# Designing a minibinder against YbeY

The target is the endoribonuclease YbeY from the Parcubacteria group. Its binding site spans a set of strands and two helical segments, and the binder is a helical protein of 94 residues.

Target sequence: MVKVEFTGKRPRGVSPDSVKAWVRRTCREAGERGDLRVDIAVTDDTAIRRLNRTYRGIDRTTDVLSFPYDEGPEFVLTGERGGTRHLGEIVISLPRVKVQARRDGRRVRDEFALMVVHGTLHLLGFDHETESDERRMFSLQQDILMGLGIL

Starting binder: RRPLTRAQLERILRAAGVDPSRLSERALETLLRAAQYVVNSSNMGGALFALRRTAERLVRRDNTPDMRQILASIRAMEALHEREGPAPIERAAQ

The two are predicted to dock like this:
């Protein structure tokens, strides 16, 4: 089972059930099983630029940031472990998504889905540090998006 | 990495502008675990973000005085990190 907590303004045409489906498909295709939780926050360029500076040391806006959780901050704050593995949080700039969607001739909904899939793969430990890792991650990402009818 | 002492936590809190004498014992115990998580992290900013977002969610579910104190203290530590980077918290933890 996949739980998604969503904060911020949901883009037009994006339902809670769609977001769950995108995350669930990504986890399944990545080989993950069990009860999982992902948090998704939609924000603006100013807020995500501040996070990018704080987290990466880069004072620039970006489209998506992923914050994987180690040990689960909930355990730290409550002393209790749940049965659900909290993968972390994905933060998405809606203005950046809109700009990219227009540039690429894509619906905002589809670009947002791409950000959710991409961010979820990062929470699952995929990266593009080497050419081999990049090829593997983007190949899987493309397969997931095609299966969802986004590409 | 050694467990943080209460004295080290209080130095971290004061560096962030938080008066430890105004915090409940339960809030202090929770903040000790939170500070330990932060100083153990290779990415202090990411750790502070995760703690703040989680504390905000917990406050929405159960808005107790202790949780409000915890959230405010985490926000203060995050603000200090945003202004000055990791060094002030690292120094206070020594």
């Amino acid at each position: 089972m996949v739980k998604v907590e969503f904060t911020g303004k949901r883009p037009r045409g994006v339902s809670p059930d769609s977001v769950k489906a995108w995350v669930r498909r990504t986890c399944r295709e990545a080989g993950e099983r069990g009860d999982l939780r992902v948090d998704i926050a939609v924000t603006d360029d100013t807020a995500i630029r501040r996070l990018n500076r704080t987290y990466r040391g880069i004072d620039r806006t970006t489209d998506v940031l992923s914050f994987p959780y180690d040990e689960g901050p909930e355990f730290v704050l409550t002393g209790e472990r749940g049965g659900t593995r909290h993968l972390g949080e994905i933060v998405i700039s809606l203005p950046r998504v809109k700009v990219q969607a227009r540039r690429d001739g894509r619906r905002v909904r589809d670009e947002f889905a791409l950000m959710v899939v991409h961010g979820t793969l990062h929470l699952l430990g995929f990266d593009h540090e080497t050419e081999s890792d990049e090829r593997r991650m983007f190949s899987l990402q493309q397969d997931i998006l095609m299966g969802l009818g986004i590409l | 990495r050694r467990p943080l002492t209460r004295a080290q936590l209080e130095r971290i809190l004061r560096a962030a502008g938080v008066d430890p004498s105004r915090l409940s014992e339960r809030a202090l115990e929770t903040l000790l675990r939170a500070a330990q998580y932060v100083v153990n992290s290779s990415n202090m900013g990411g750790a502070l973000f995760a703690l703040r977002r989680t504390a905000e969610r917990l406050v929405r579910r159960d808005n107790t005085p202790d949780m409000r104190q915890i959230l405010a203290s985490i926000r203060a530590m995050e603000a200090l990190h945003e202004r000055e980077g990791p060094a002030p918290i690292e120094r206070a933890a020594q």

On the target, one segment presents nonpolar Pro73, Val76 and Leu77, and the other presents Arg50, Leu51, Thr54 and Tyr55. The strands mix hydrophobic Phe67 and Val91 with charged residues such as Glu89. The binder's third helix makes most of the starting contacts.

All structures and binding effects described here are computed, and none has been measured. Each variant is compared with its parent, the best design up to that point.

## 1. L51F

Binder Leu51, in helix 3, rests against target Pro73, Val76 and Leu77. With phenylalanine there, the variant ranks worse. The ring reaches the same residues, but binder Ala50 loses target Pro73, suggesting that the extra bulk disturbs a close fit.

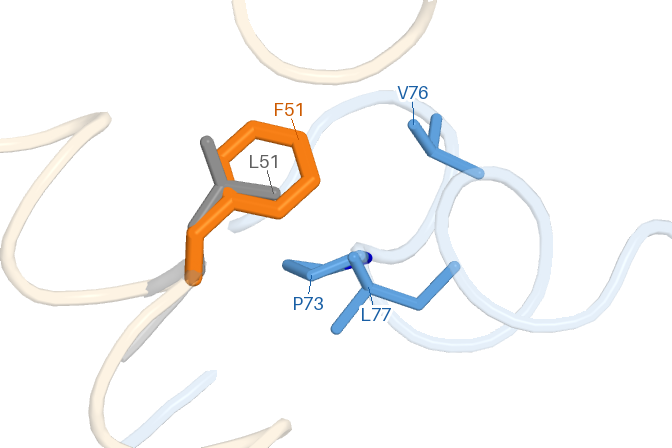
L51F beside target Pro73, Val76 and Leu77, with the old side chain gray, the new one orange and target residues blue. Only one of the repeated predictions is pictured each time, with dashes for its possible hydrogen bonds; the text follows the consensus of the predictions, so the two can differ.

## 2. F49Y/H81Y

Binder Phe49, in helix 3, sits among target Leu51, Phe67, Glu89 and Val91, while His81 in helix 4 grazes target Thr54. The pair scores above the parent and is carried forward.

Tyr49 hydrogen-bonds to target Glu89 and trades Val91 for Tyr55, and Tyr81 lies against target Thr54 and Tyr55. A hydroxyl-bearing ring plausibly suits a hydrophobic patch with an acidic edge, though either replacement could supply the gain.

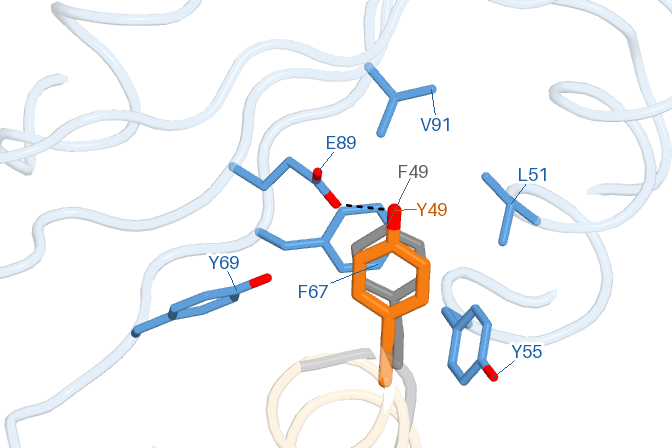
F49Y with target Leu51, Tyr55, Phe67, Glu89 and Val91.

## 3. R33W/L51V/R57N

In the binder, Arg33 of helix 2 hydrogen-bonds to the target's Val76 backbone, Leu51 covers the nonpolar segment, and Arg57 of helix 3 forms salt bridges with target Glu5 and Glu74. The predicted effect is negative.

Trp33 and Val51 only brush the target, and Asn57 exchanges the salt bridges for a hydrogen bond to target Asp39. Any of these losses could matter.

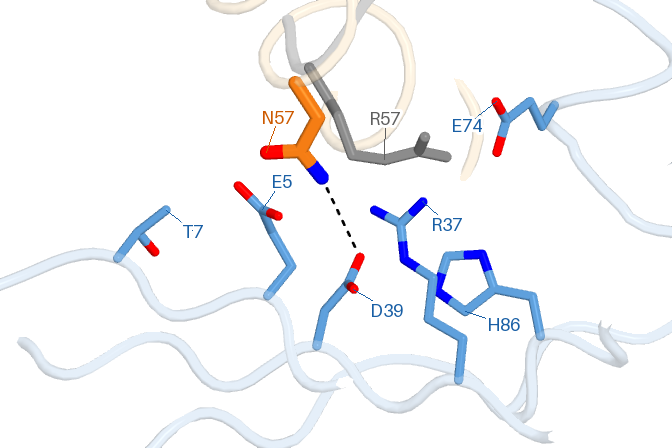
R57N with target Glu5, Arg37, Asp39 and Glu74.

## 4. R60M

Binder Arg60, in helix 3, pairs with target Glu5. The variant ranks about level with the parent, which stays. Met60 finds no lasting partner, and binder Arg57 switches a salt bridge from target Glu74 to Asp39. The Arg60 bridge appears dispensable.

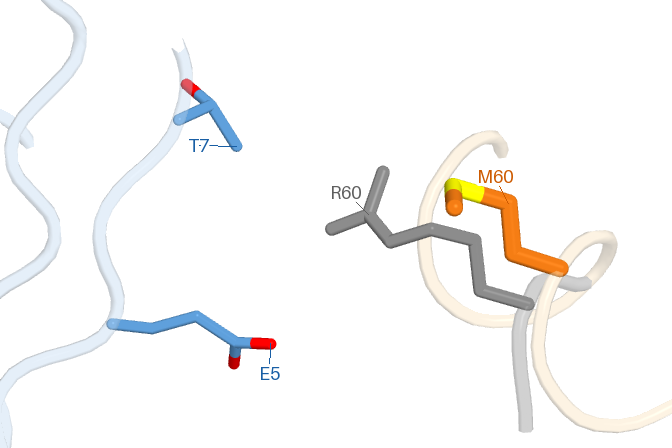
R60M with target Glu5 and Thr7.

## 5. V39F/R75Q/P86A

Binder Val39, Arg75 and Pro86, in helices 2, 4 and 5, have no stable contact with the target. The predicted effect is neutral, and the parent is kept. The new side chains also stay off the interface, which probably explains the indifference.

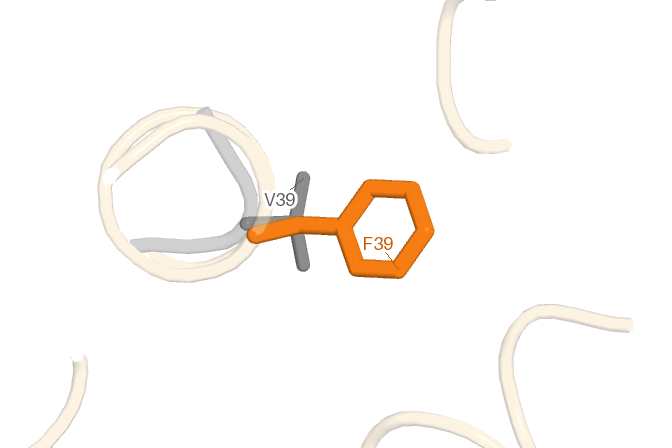
V39F, with no target residue near enough to draw.

## 6. E78Y

Binder Glu78, in helix 4, hydrogen-bonds to target Tyr55. This variant is predicted to bind more tightly and becomes the parent. Tyr78 rests on target Thr54 instead. Covering that surface with a ring may be worth more than a hydrogen bond for which water competes.

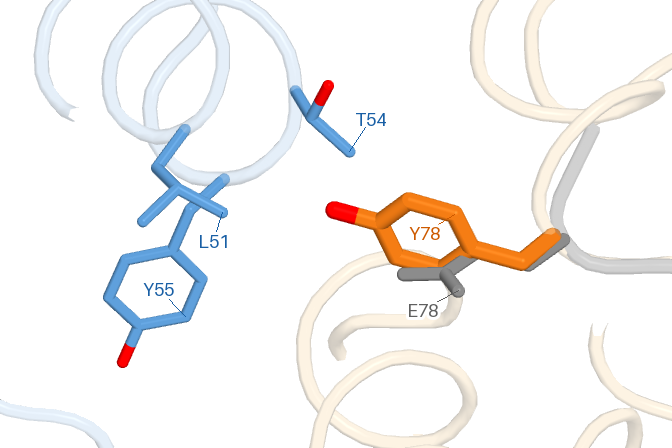
E78Y with target Leu51, Thr54 and Tyr55.

## 7. N43L/A50M

Binder Asn43, in a loop, touches target Tyr55, and Ala50 in helix 3 nestles against target Tyr69 and Pro73. The variant scores far below the parent.

Its placement on the target is too uncertain to assign contacts. Methionine may overfill the alanine's space, but its effect cannot be separated from that of Leu43.

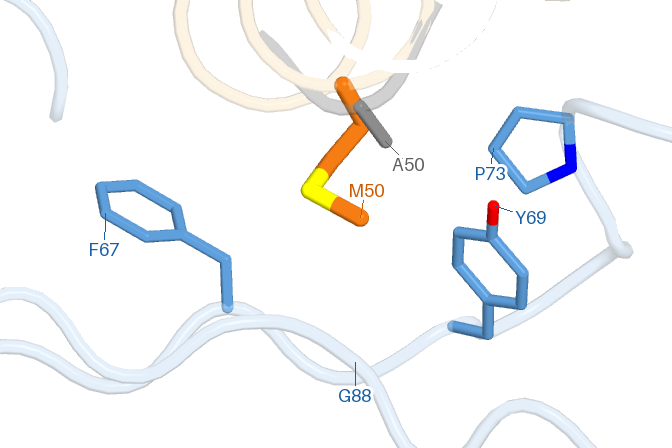
A50M with target Phe67, Tyr69 and Pro73.

## 8. Y37N

Binder Tyr37, in helix 2, hydrogen-bonds to target Asp70 and lies across Asp70, Gly72, Pro73 and Val76. The variant is predicted to bind more weakly. Asn37 hydrogen-bonds to target Glu71 but retains only Val76 of the old partners, so the ring's broad coverage seems useful in this parent.

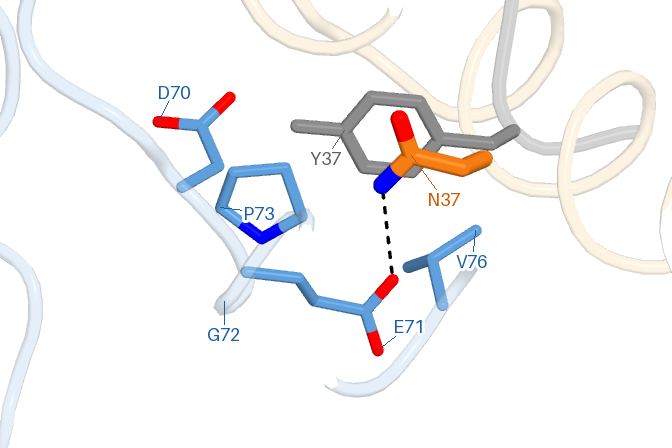
Y37N with target Asp70, Glu71, Pro73 and Val76.

## 9. T30I/A50Q/Y78E

Binder Thr30, in helix 2, touches target Leu77, while Ala50 meets target Tyr69 and Pro73, and Tyr78 meets target Thr54. The combination ranks far worse.

Ile30 keeps its partner, but Glu78 has none. Gln50 leaves the alanine's contacts for target Phe67 and the Pro68 backbone. Undoing E78Y probably costs something, and crowding at position 50 may add to it.

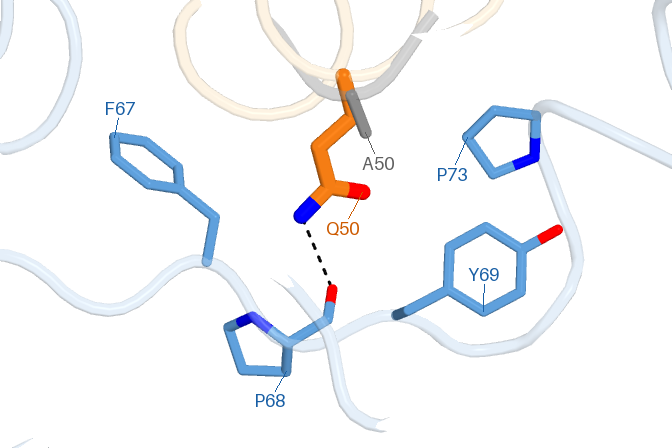
A50Q with target Phe67, Pro68, Tyr69 and Pro73.

## 10. T54G

Binder Thr54, in helix 3, sits against target Pro73, Glu74 and Leu77. The variant scores about the same as the parent and is not adopted.

Gly54 hardly reaches those residues, and binder Tyr37 loses target Asp70 and Gly72. Meanwhile, binder Arg33, Arg53 and Leu58 add contacts with target Leu77, Glu89 and Glu74, respectively. The gains and losses may cancel.

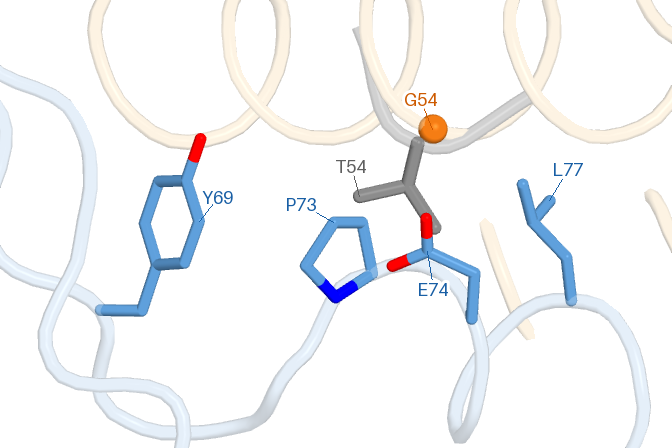
T54G with target Pro73, Glu74 and Leu77.

## 11. G45E/Y49K

In binder helix 3, Gly45 skims target Thr54, and Tyr49 engages target Leu51, Phe67 and Glu89. The predicted effect is strongly negative.

No reliable binding arrangement emerges. Lysine could in principle pair with target Glu89, but it sacrifices the ring, and glutamate adds bulk and charge close to the target. Either could be responsible.

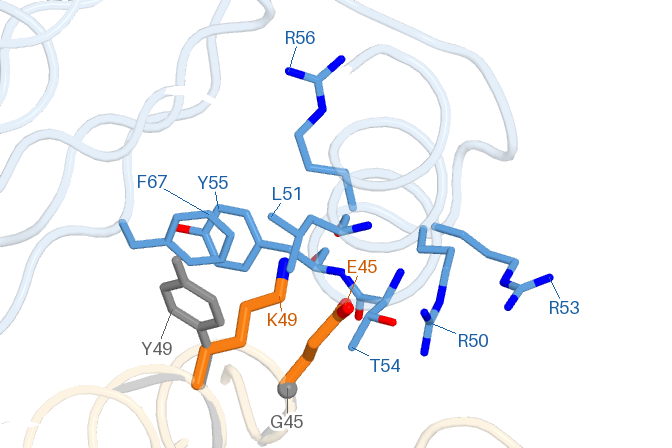
Y49K and G45E laid onto the parent's pose, with target Leu51, Thr54, Tyr55 and Phe67.

## 12. N43D/A55L

Binder Asn43 contacts target Tyr55, and Ala55 in helix 3 just reaches target Leu77. This pair scores below the parent.

Leu55 meets target Leu77 more fully, but Asp43 disengages and binder Leu51 loses target Val76. The added packing apparently fails to repay these losses.

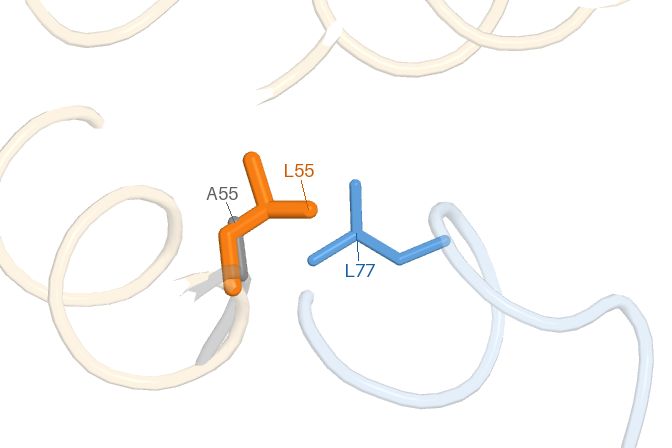
A55L with target Leu77.

## 13. T54Q

Binder Thr54 still lies against target Pro73, Glu74 and Leu77. With glutamine, binding is predicted to be much weaker.

Gln54 abandons those partners for target Tyr69, and binder Arg61 comes near the similarly charged target Arg37. Since glycine is tolerated, the likely problem is fitting a longer polar side chain here.

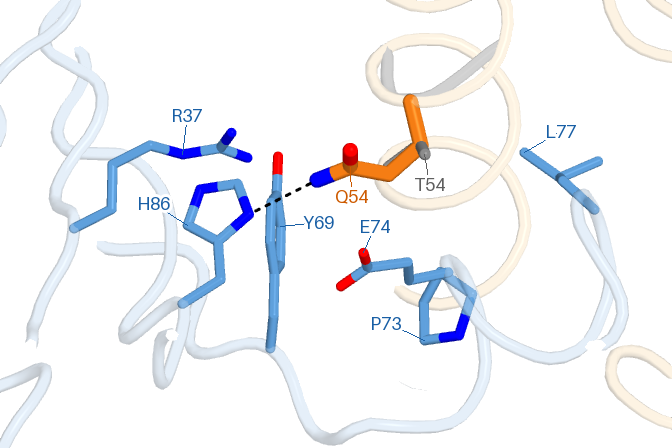
T54Q with target Tyr69, Pro73, Glu74 and Leu77.

## 14. Y37F/A50D

Binder Tyr37 hydrogen-bonds to target Asp70 and covers nearby residues, while Ala50 adjoins target Tyr69 and Pro73. The variant ranks far worse.

It cannot be placed on the target with confidence. Burying aspartate's charge against nonpolar rings is a plausible cause, although the missing tyrosine hydroxyl may contribute.

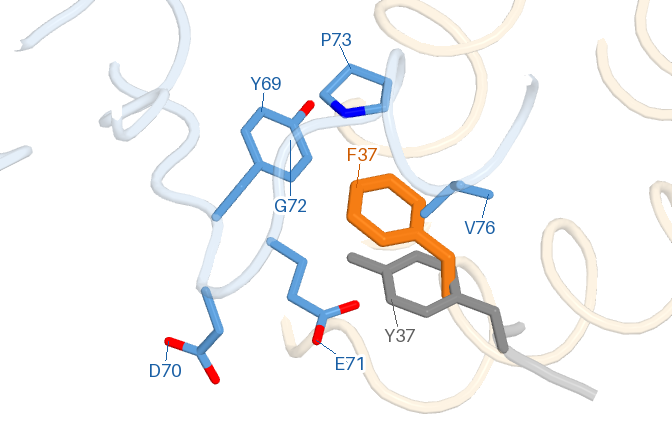
Y37F with target Asp70, Gly72, Pro73 and Val76.

## 15. Y37N/T54G/A93L

Binder Tyr37 spans target Asp70, Gly72, Pro73 and Val76, and binder Thr54 meets target Pro73, Glu74 and Leu77. Ala93, in binder helix 5, has no regular partner. Together the replacements score above the parent, and all are carried forward.

Asn37 keeps target Val76, Gly54 makes only glancing contact, and Leu93 stays off the interface. Binder Arg33 gains a hydrogen bond to the target's Leu77 backbone, while binder Tyr49 and Arg53 settle against target Val91 and Glu89, respectively.

Alone, Y37N is unfavorable and T54G neutral. Because Gly54 already costs Tyr37 some contacts, giving up the ring may now be cheap and allow better seating. A contribution from Leu93 cannot be excluded.

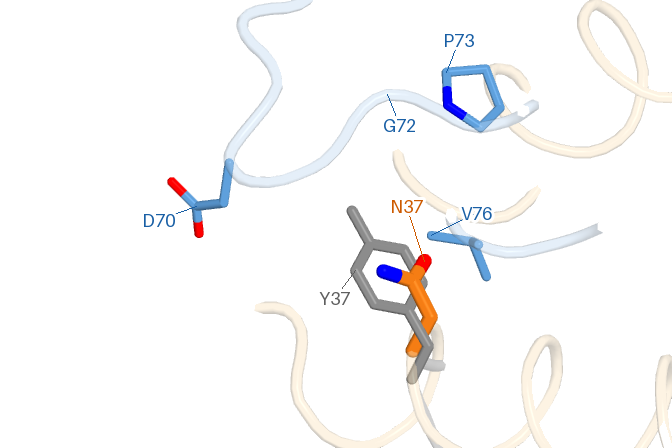
Y37N with target Asp70, Gly72, Pro73 and Val76.

## 16. N43L/R53Q/E82Y

Binder Asn43 now hydrogen-bonds to the target's Tyr55 backbone. Binder Arg53, in helix 3, bonds to target Thr7 and forms a salt bridge with Glu89, while Glu82 in helix 4 pairs with target Arg50. The predicted effect is large and negative.

Leu43 touches target Tyr55 without the hydrogen bond, Gln53 hydrogen-bonds to target Glu89, and Tyr82 lies against target Arg50 and Arg53, bonding to the latter. These neutral contacts seem poor substitutes for the salt bridges, though Leu43 may share the blame.

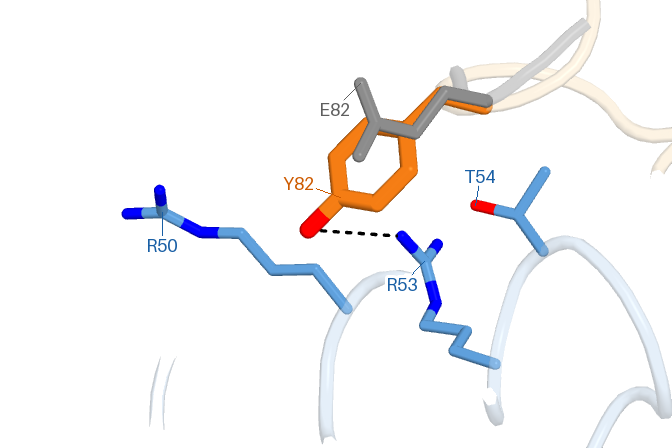
E82Y with target Arg50, Arg53 and Thr54.

## The resulting design

The best design is variant 15, which carries Y37N/F49Y/T54G/E78Y/H81Y/A93L. It ranks far better than the start, and its interface is predicted with confidence.

Final binder: RRPLTRAQLERILRAAGVDPSRLSERALETLLRAAQNVVNSSNMGGALYALRRGAERLVRRDNTPDMRQILASIRAMYALYEREGPAPIERALQ

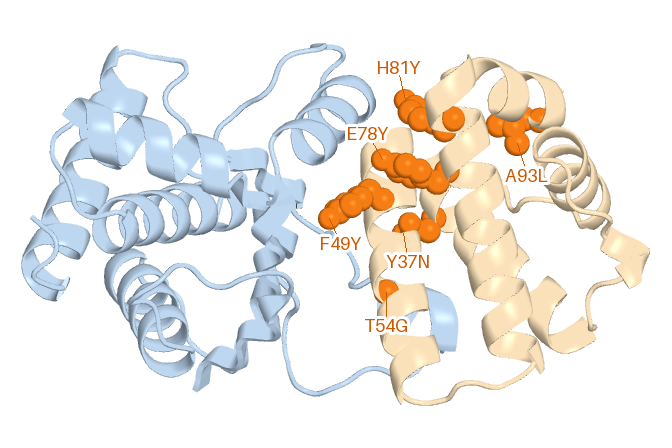
The final complex, with the target pale blue, the binder pale orange and side chains that differ from the start as orange spheres.

The predictions favor an interface built on binder helix 3. Tyr49 offers a ring and a hydroxyl to the patch around target Phe67 and Glu89, and binder Arg53 complements that acid. Binder Leu51 and Leu58 cover the segment around target Leu77, while Arg33 bonds to its backbone. From helix 4, Tyr78 and Tyr81 cover target Thr54, and Glu82 pairs with target Arg50.

They also favor small side chains at binder positions 50 and 54, with Asn37 preferred only alongside Gly54 and Leu93. Phenylalanine at binder position 51 and glutamine at 54 are best avoided. Combined replacements argue more tentatively against enlarging or charging Ala50, putting charges at binder positions 45 and 49, replacing Asn43, and removing the salt bridges at binder positions 53 and 82.